# An antibody Fv against ribosome-binding factor A

The target was ribosome-binding factor A from Elusimicrobiota: MIDRIKRLEALFLEEISTIISKMISTGSFKGFVTITGVRISKDLRTAQVRYSVFGSVEDRITTQEKLSILRSEIGAMLRHRLHLKRIPSFTFVYDDTPEKASKVETIFSVIEKEKNADK

The starting antibody Fv: VH: DVHLQESGPGLVKPSQSLSLTCYVTGYSLEYFAAWTWIRQFPGNKLEWMGYILFPVEIHYNPSLKNRISITRDTSKNQFFLKLNSVTAEDTASYYCAALLLLRGRFKYYWGQGTTLTVSS VL: QIVLTQSPAIMSASPGEKVTLTCSASSTIDDNKIYWYQQKPGSSPKLWIYSTSNLASGVPARFSGSGSGTSYSLTISSLEAEDGASYFCHQTVNYTETFGGGTKLEIK

Structure prediction before any mutation:
């Protein structure tokens, strides 16, 4: 049970990250969105999908709302990719872990500013 | 319509803590927004104090980080400011505010403000 | 933390004049993250311009905003007596927010 849940969490993390990356490439999101974790309940009925965003407070608010709106579509794509009849009901939760990767995020923020300045 | 209203004691003695409440109507604290405290000093300078972002992300002005606490009570639809160890330099008008995304547009709603004087 | 500088602190102008208020940042800002507020004595600040150039609801068309990088401005194409107020710029980049010191616009 626990090993199955951990494997499923790792699989969901990878597949949802791929789905989000494709949505970014098609212009559905602005900026960098990273899926940082998935936690599935013991009864397999619910899940929390943790994410982070490089940007302003507006970027955080916008991303959370957009992920909430796209949740059903992401779920359908996840079911399709994994050939599952049913998945846990999930919500997106911002990862407020202190910037453990803050040095990396700072570097990406500098790169993003350079890209925007060239536009 | 979103409405914010500050409430507080008006007068606080030096070295004590000030405590303010923001009463929110027309929008739930459980929704995605930055629930914010801002103050305006005599002479009109504005200072951002900090915000709590749904669900639990908190950011403070570094100049206040050791003295400030922002909390919320979602069941009452209220959020709070506590500022410790106040001095006369903390005399200001205090505003609660909210940065909201409504119908695809950001709006920044402000309360009416409450004046807080630090005096012996 | 990004410092916003507004100069001059006090500006006087007559009705009908074109007025430009400036806001300089200590480092580059994403231009979608600059806000302007109008404040009259006895009132709270009101959102006037958001995301550098977009007028808030009810703001007269004589107002405009522009800028990029470290330099931003609010322009009034033909000043009216009711435009006398303090104007503040505000930024929300990098998880902290800062305000400019404000420019008080006085009507002659």

The site comprised a target helix running from Val57 through Ser68, the preceding Gly55–Ser56 loop, strand residues Phe54 and Tyr94, and helical Glu99. Numbering is sequential along each chain, with no antibody scheme applied.

Nothing here was made or measured, and all structures and binding outcomes are computed. Each round altered the template, meaning the best design so far. The starting Fv could not be placed on the target with confidence.

## The heavy-chain loops and light CDR3

In round 1, the heavy p.Phe32Tyr + p.Leu99Glu + p.Leu101Asp variant underperformed the template in predicted binding. It added a hydroxyl to CDR1 and two acids to CDR3. Neither design had a reliable pose, so contacts could not explain the difference.

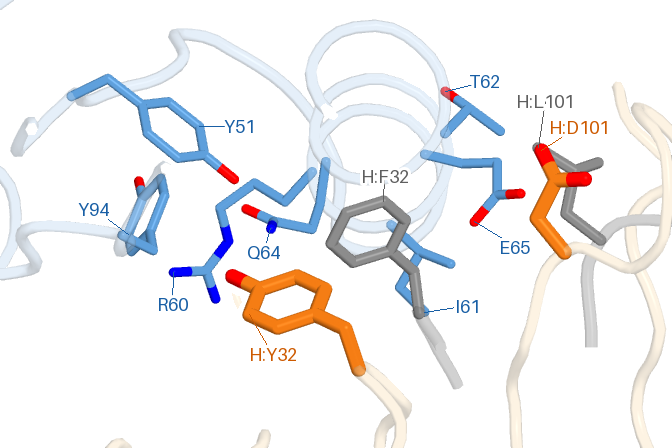
Heavy p.Phe32Tyr + p.Leu101Asp near target Ile61, Gln64 and Glu65, with old side chains gray, new ones orange and target residues blue. The close-ups each come from a single predicted structure, whose polar contacts are dashed; only those that persist from model to model count as bonds in the text.

For round 2, heavy p.Leu53Ile + heavy p.Leu99Ile + light p.Val93Thr, the predicted strength of binding grew greatly. A defined pose emerged, with heavy Ile99 against target Val57 and Ile61, and heavy Ile53 grazing those two, Arg60 and Gln64. Light Thr93 made no lasting contact. Isoleucine branches nearer the backbone than leucine and may have fitted this hydrophobic patch better, though no substitution was tested alone. All three entered the template.

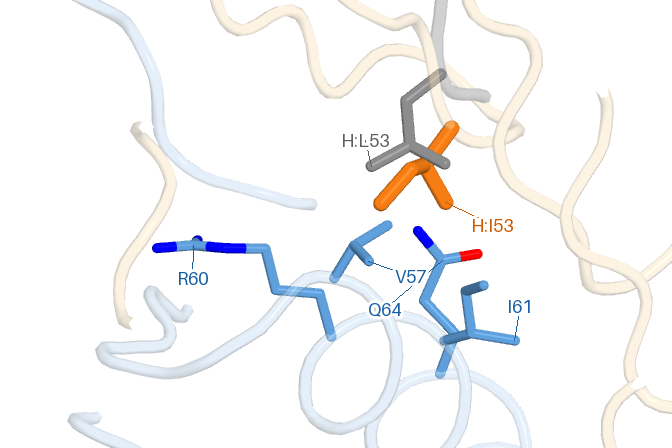
Heavy p.Leu53Ile with target Val57, Arg60, Ile61 and Gln64.

## The helix face and target Arg60

As a result of heavy p.Tyr51Leu + p.His59Phe + p.Leu101Asn in round 3, predicted affinity decreased sharply, and the pose became uncertain. Heavy Tyr51 had rested on target Val57, and heavy Leu101 on target Ile61 and Glu65. Heavy His59 had touched target Tyr94 and hydrogen-bonded to target Arg60, a bond that phenylalanine's side chain cannot make.

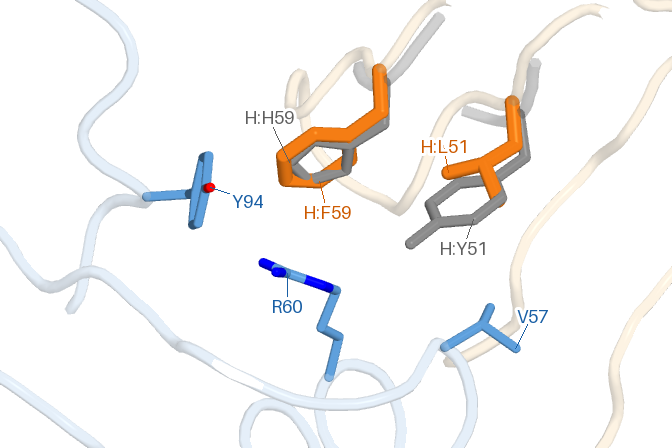
Heavy p.His59Phe + p.Tyr51Leu, laid onto the template's pose, with target Val57, Arg60 and Tyr94.

Relative to the template, round 4's heavy p.Leu101Phe + heavy p.Phe106Trp + light p.Asp31Ser was predicted to bind far worse, with no dependable placement. Heavy Leu101 and Phe106 had both met target Ile61, where larger rings may not have fitted. Removing light Asp31's charge from beside the like-charged target Asp59 did not rescue the combination.

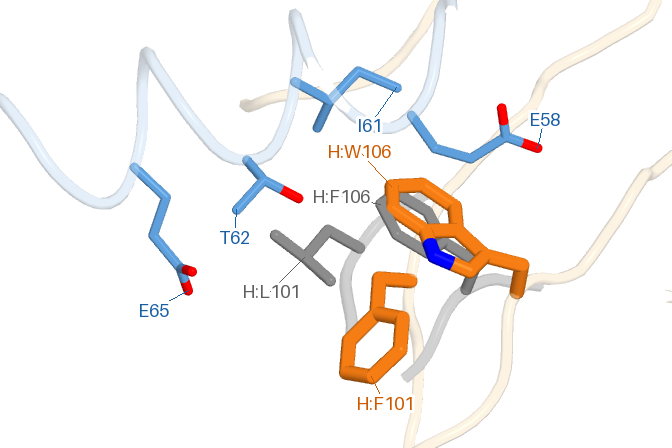
Heavy p.Phe106Trp + p.Leu101Phe on the template's pose, with target Glu58, Ile61, Thr62 and Glu65.

Round 5's heavy p.Glu57Thr + p.His59Tyr + p.Arg103Asn fell far short of the template in modelled binding and had no settled pose. Heavy Glu57 had formed a salt bridge with target Arg60, which neutral threonine could not replace, and its partner at that arginine, heavy His59, changed too. Heavy Arg103 had made no persistent contact.

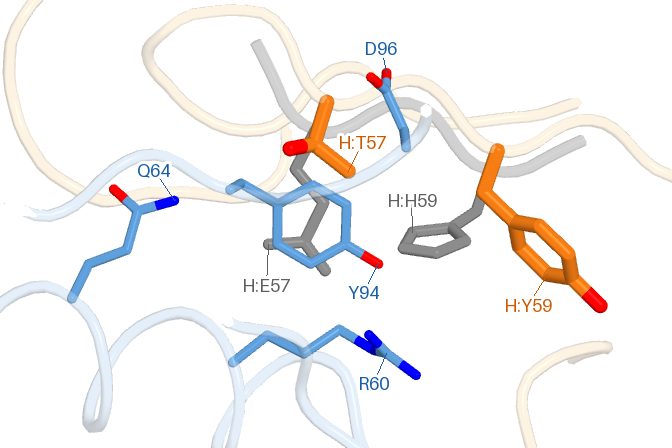
Heavy p.Glu57Thr + p.His59Tyr on the template's pose, with target Arg60 and Tyr94.

For round 6's heavy p.Phe32Leu + heavy p.Phe106Leu + light p.Tyr95Pro, computed binding strength shrank markedly. Three aromatic contacts were affected: heavy Phe32 with target Gln64, Glu65 and Ser68; heavy Phe106 with target Glu58 and Ile61; and light Tyr95 with target Arg60. Smaller side chains presumably covered less surface, and no clear pose remained.

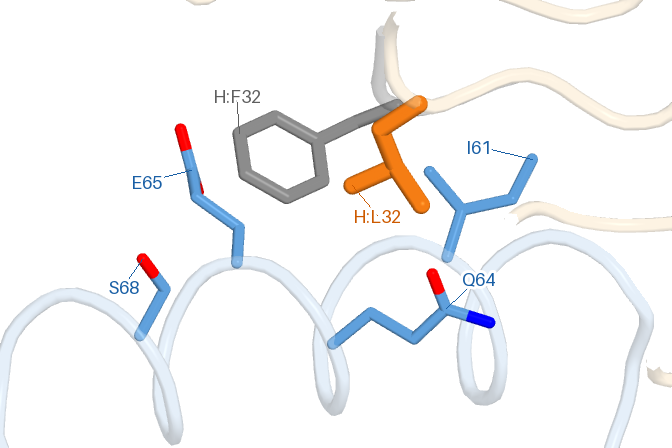
Heavy p.Phe32Leu on the template's pose, with target Gln64, Glu65 and Ser68.

With heavy p.Ile53Pro + p.Phe54Leu + p.Ile99Val in round 7, predicted affinity dropped steeply and the placement became unreliable. Valine removed a carbon from the heavy-chain contact with target Val57 and Ile61, while proline may have reshaped CDR2. Heavy Phe54 had hydrogen-bonded to target Gln64 through the backbone, so that contact said little about leucine's effect.

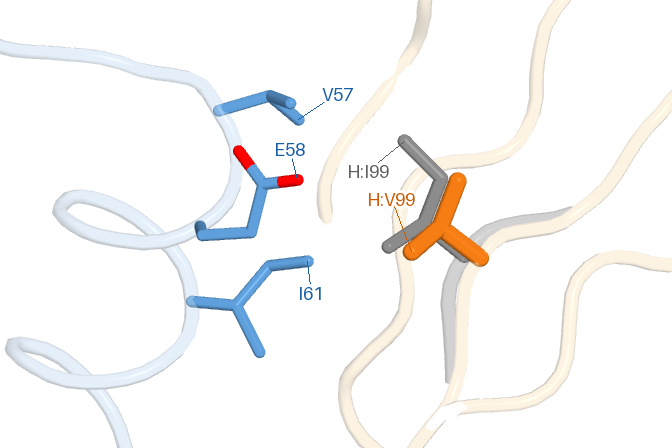
Heavy p.Ile99Val on the template's pose, with target Val57, Glu58 and Ile61.

In round 8, heavy p.Phe32His + p.Ile53Tyr + p.Phe106His was expected to bind far worse than the template and yielded no trustworthy pose. Smaller, more polar histidines replaced two phenylalanines lying along the target helix. Tyrosine added bulk where heavy Ile53 had only brushed it. Retaining aromatic rings was apparently not enough in this combination.

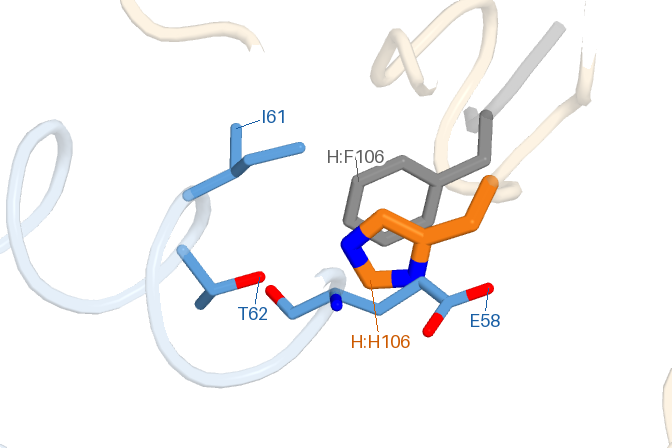
Heavy p.Phe106His on the template's pose, with target Glu58, Ile61 and Thr62.

## The start of the helix

Round 9's heavy p.Tyr51Gln + light p.Tyr35Asn + light p.Asn94Ser badly underperformed the template in predicted binding. It kept a pose, with heavy Gln51 still against target Val57, which heavy Ile53 now met more fully. Light residue 94 traded contact with target Phe54 for a backbone hydrogen bond to target Arg60. However, heavy Ala34 lost its packing against target Ile61, and light Asn35 scarcely reached target Glu58, which the longer tyrosine had hydrogen-bonded. The losses seemingly outweighed the gains.

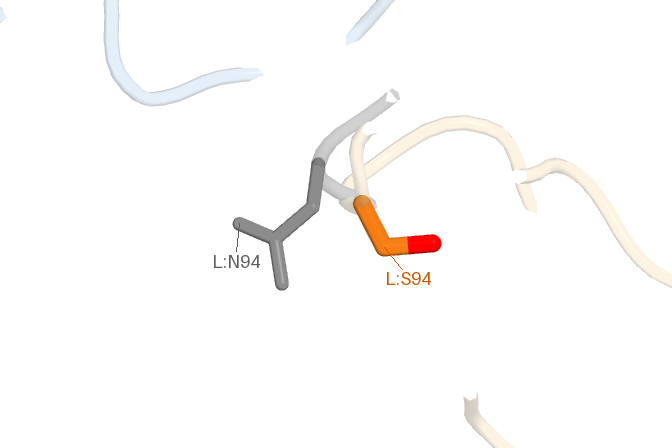
Light p.Asn94Ser, with the old binder laid onto the new pose and no target residue close enough to draw.

For round 10's heavy p.Tyr51His + light p.Tyr35Ile + light p.Thr92Tyr, modelled binding weakened greatly, leaving the pose unresolved. Light Tyr35 and Thr92 had both hydrogen-bonded to target Glu58. Isoleucine has no hydroxyl, and tyrosine would hold one much farther out than threonine did. The heavy-chain ring against target Val57 also shrank.

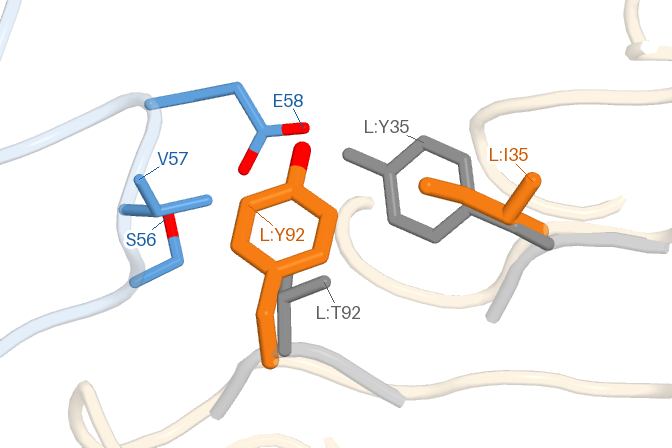
Light p.Thr92Tyr + p.Tyr35Ile on the template's pose, with target Ser56, Val57 and Glu58.

## Both flanks of the site

Following heavy p.Ala33Ser + heavy p.Glu57Thr + light p.Lys33Tyr in round 11, predicted affinity decreased sharply, and no firm pose was found. The salt-bridging acid beside target Arg60 was again removed. Light Lys33 had lain against target Ser56, where its charge may have suited the nearby acids, whereas heavy Ala33 had only skimmed target Ile61.

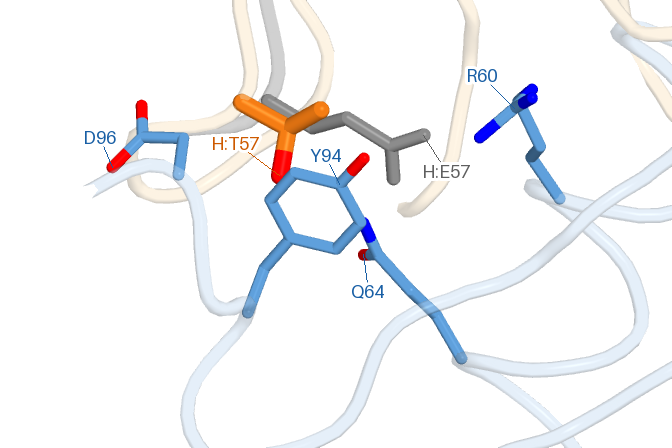
Heavy p.Glu57Thr on the template's pose, with target Arg60 and Tyr94.

Against the template, round 12's heavy p.Ile53Ser + heavy p.Tyr108Ser + light p.Thr92Ile was computed to bind much worse, without a convincing pose. Heavy Tyr108 and light Thr92 had each hydrogen-bonded to target Glu58. Serine was probably too short to do so, and isoleucine had no side-chain donor. Heavy residue 53 also lost hydrophobic surface.

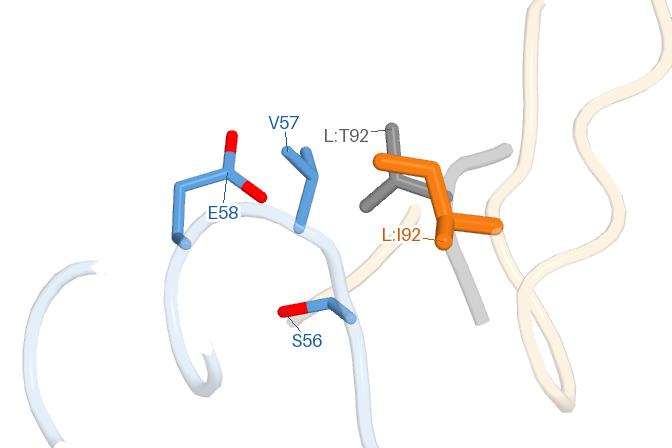
Light p.Thr92Ile on the template's pose, with target Ser56, Val57 and Glu58.

In round 13, heavy p.Tyr51Thr + p.Ile99Gln + p.Phe106Leu trailed the template widely in predicted binding and could not be reliably placed. The original residues had together covered target Val57 and Ile61. Making them smaller or more polar plausibly weakened that hydrophobic cluster.

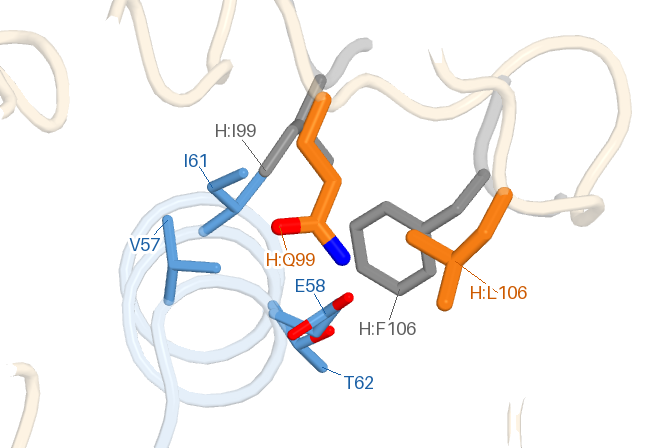
Heavy p.Phe106Leu + p.Ile99Gln on the template's pose, with target Val57, Glu58 and Ile61.

## Heavy CDR2 and the surrounding loops

For round 14's heavy p.Ile53Gln + p.Pro55Tyr + p.Glu57Tyr, expected binding strength shrank greatly, and the pose was indeterminate. Heavy Ile53 had touched the helix lightly, as had heavy Pro55 at target Gln64, although the proline may also have shaped the loop. Tyrosine can stack against arginine but could not supply heavy Glu57's charge to target Arg60.

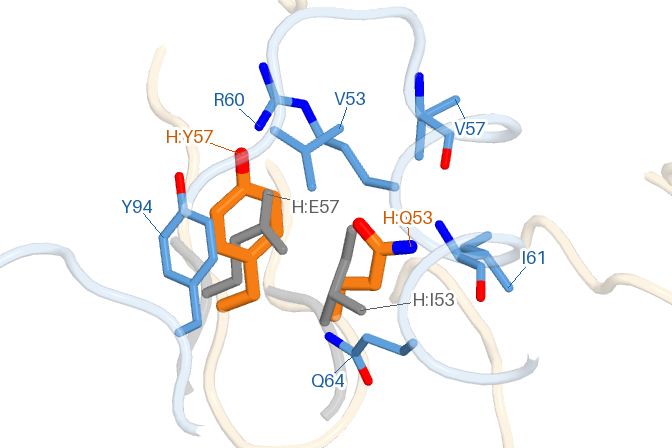
Heavy p.Glu57Tyr + p.Ile53Gln on the template's pose, with target Arg60, Ile61 and Tyr94.

As a result of heavy p.Phe54Pro + light p.Asn32Asp + light p.Tyr95Gln in round 15, predicted affinity increased. Heavy Pro54 kept the backbone hydrogen bond to target Gln64, perhaps on a stiffer loop. Light Gln95 lay against target Phe54, whereas the tyrosine had met target Arg60. Light Asp32 just reached target Glu58, which its predecessor had not steadily touched.

Heavy Ile99 and light Lys33 gained packing against target Glu58, but heavy Tyr108 lost its hydrogen bond there, and heavy Ala34 and Ile99 eased off target Ile61. These mixed changes did not single out a cause. All three substitutions were carried forward.

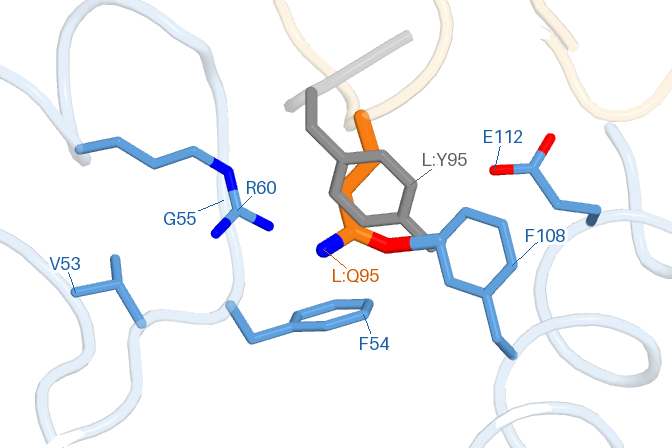
Light p.Tyr95Gln, with the old binder laid onto the new pose, near target Phe54, Gly55 and Arg60.

Relative to this new template, round 16's heavy p.Phe32Gln + p.Ala34Leu + p.Glu57Trp was predicted to bind far worse and lacked a secure pose. It removed both the ring beside target Gln64, Glu65 and Ser68 and the acid paired with target Arg60. Leucine may also have crowded target Val57 and Ile61, which heavy Ala34 had only grazed.

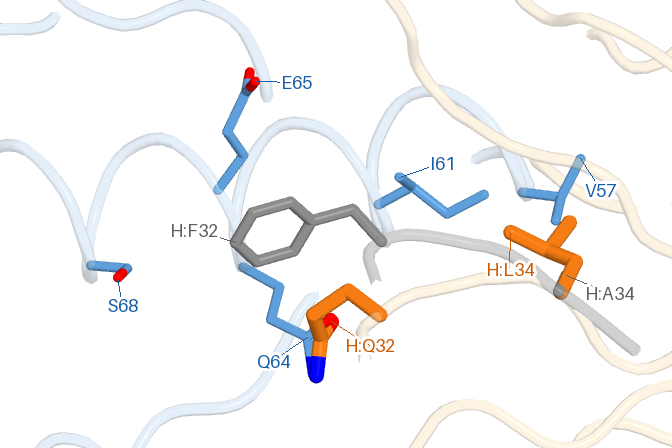
Heavy p.Phe32Gln + p.Ala34Leu on the template's pose, with target Val57, Ile61, Gln64, Glu65 and Ser68.

## What the predictions favored

The best design came from round 15: VH: DVHLQESGPGLVKPSQSLSLTCYVTGYSLEYFAAWTWIRQFPGNKLEWMGYIIPPVEIHYNPSLKNRISITRDTSKNQFFLKLNSVTAEDTASYYCAAILLLRGRFKYYWGQGTTLTVSS VL: QIVLTQSPAIMSASPGEKVTLTCSASSTIDDDKIYWYQQKPGSSPKLWIYSTSNLASGVPARFSGSGSGTSYSLTISSLEAEDGASYFCHQTTNQTETFGGGTKLEIK

It carried heavy p.Leu53Ile + p.Phe54Pro + p.Leu99Ile and light p.Asn32Asp + p.Val93Thr + p.Tyr95Gln. Its predicted binding far exceeded the starting Fv's, with moderate confidence in the interface.

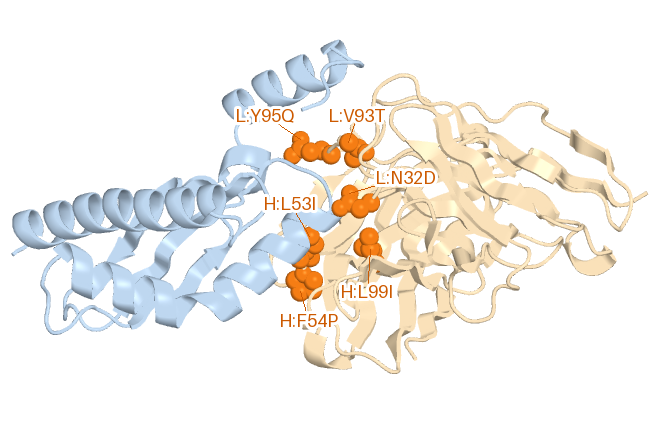
The final complex, with the target pale blue, the binder pale orange and side chains differing from the start as orange spheres.

Because substitutions always came in groups, preferences at single positions remained inferences. The predictions favored hydrophobic cover for target Val57 and Ile61, supplied by heavy Tyr51, Ile53, Ile99, Leu101 and Phe106, with heavy Phe32 farther along the helix. At target Arg60 they favored an acid and a hydrogen-bonding partner, heavy Glu57 and His59. At target Glu58 they favored well-placed hydroxyls, light Tyr35 and Thr92, with light Lys33 bridging to target Asp59. Heavy Pro54's backbone at target Gln64 and light Gln95 at target Phe54 completed the edges.

The predictions argued against resizing the hydrophobic side chains or making them polar, neutralizing heavy Glu57, and removing or displacing the light-chain hydroxyls at target Glu58.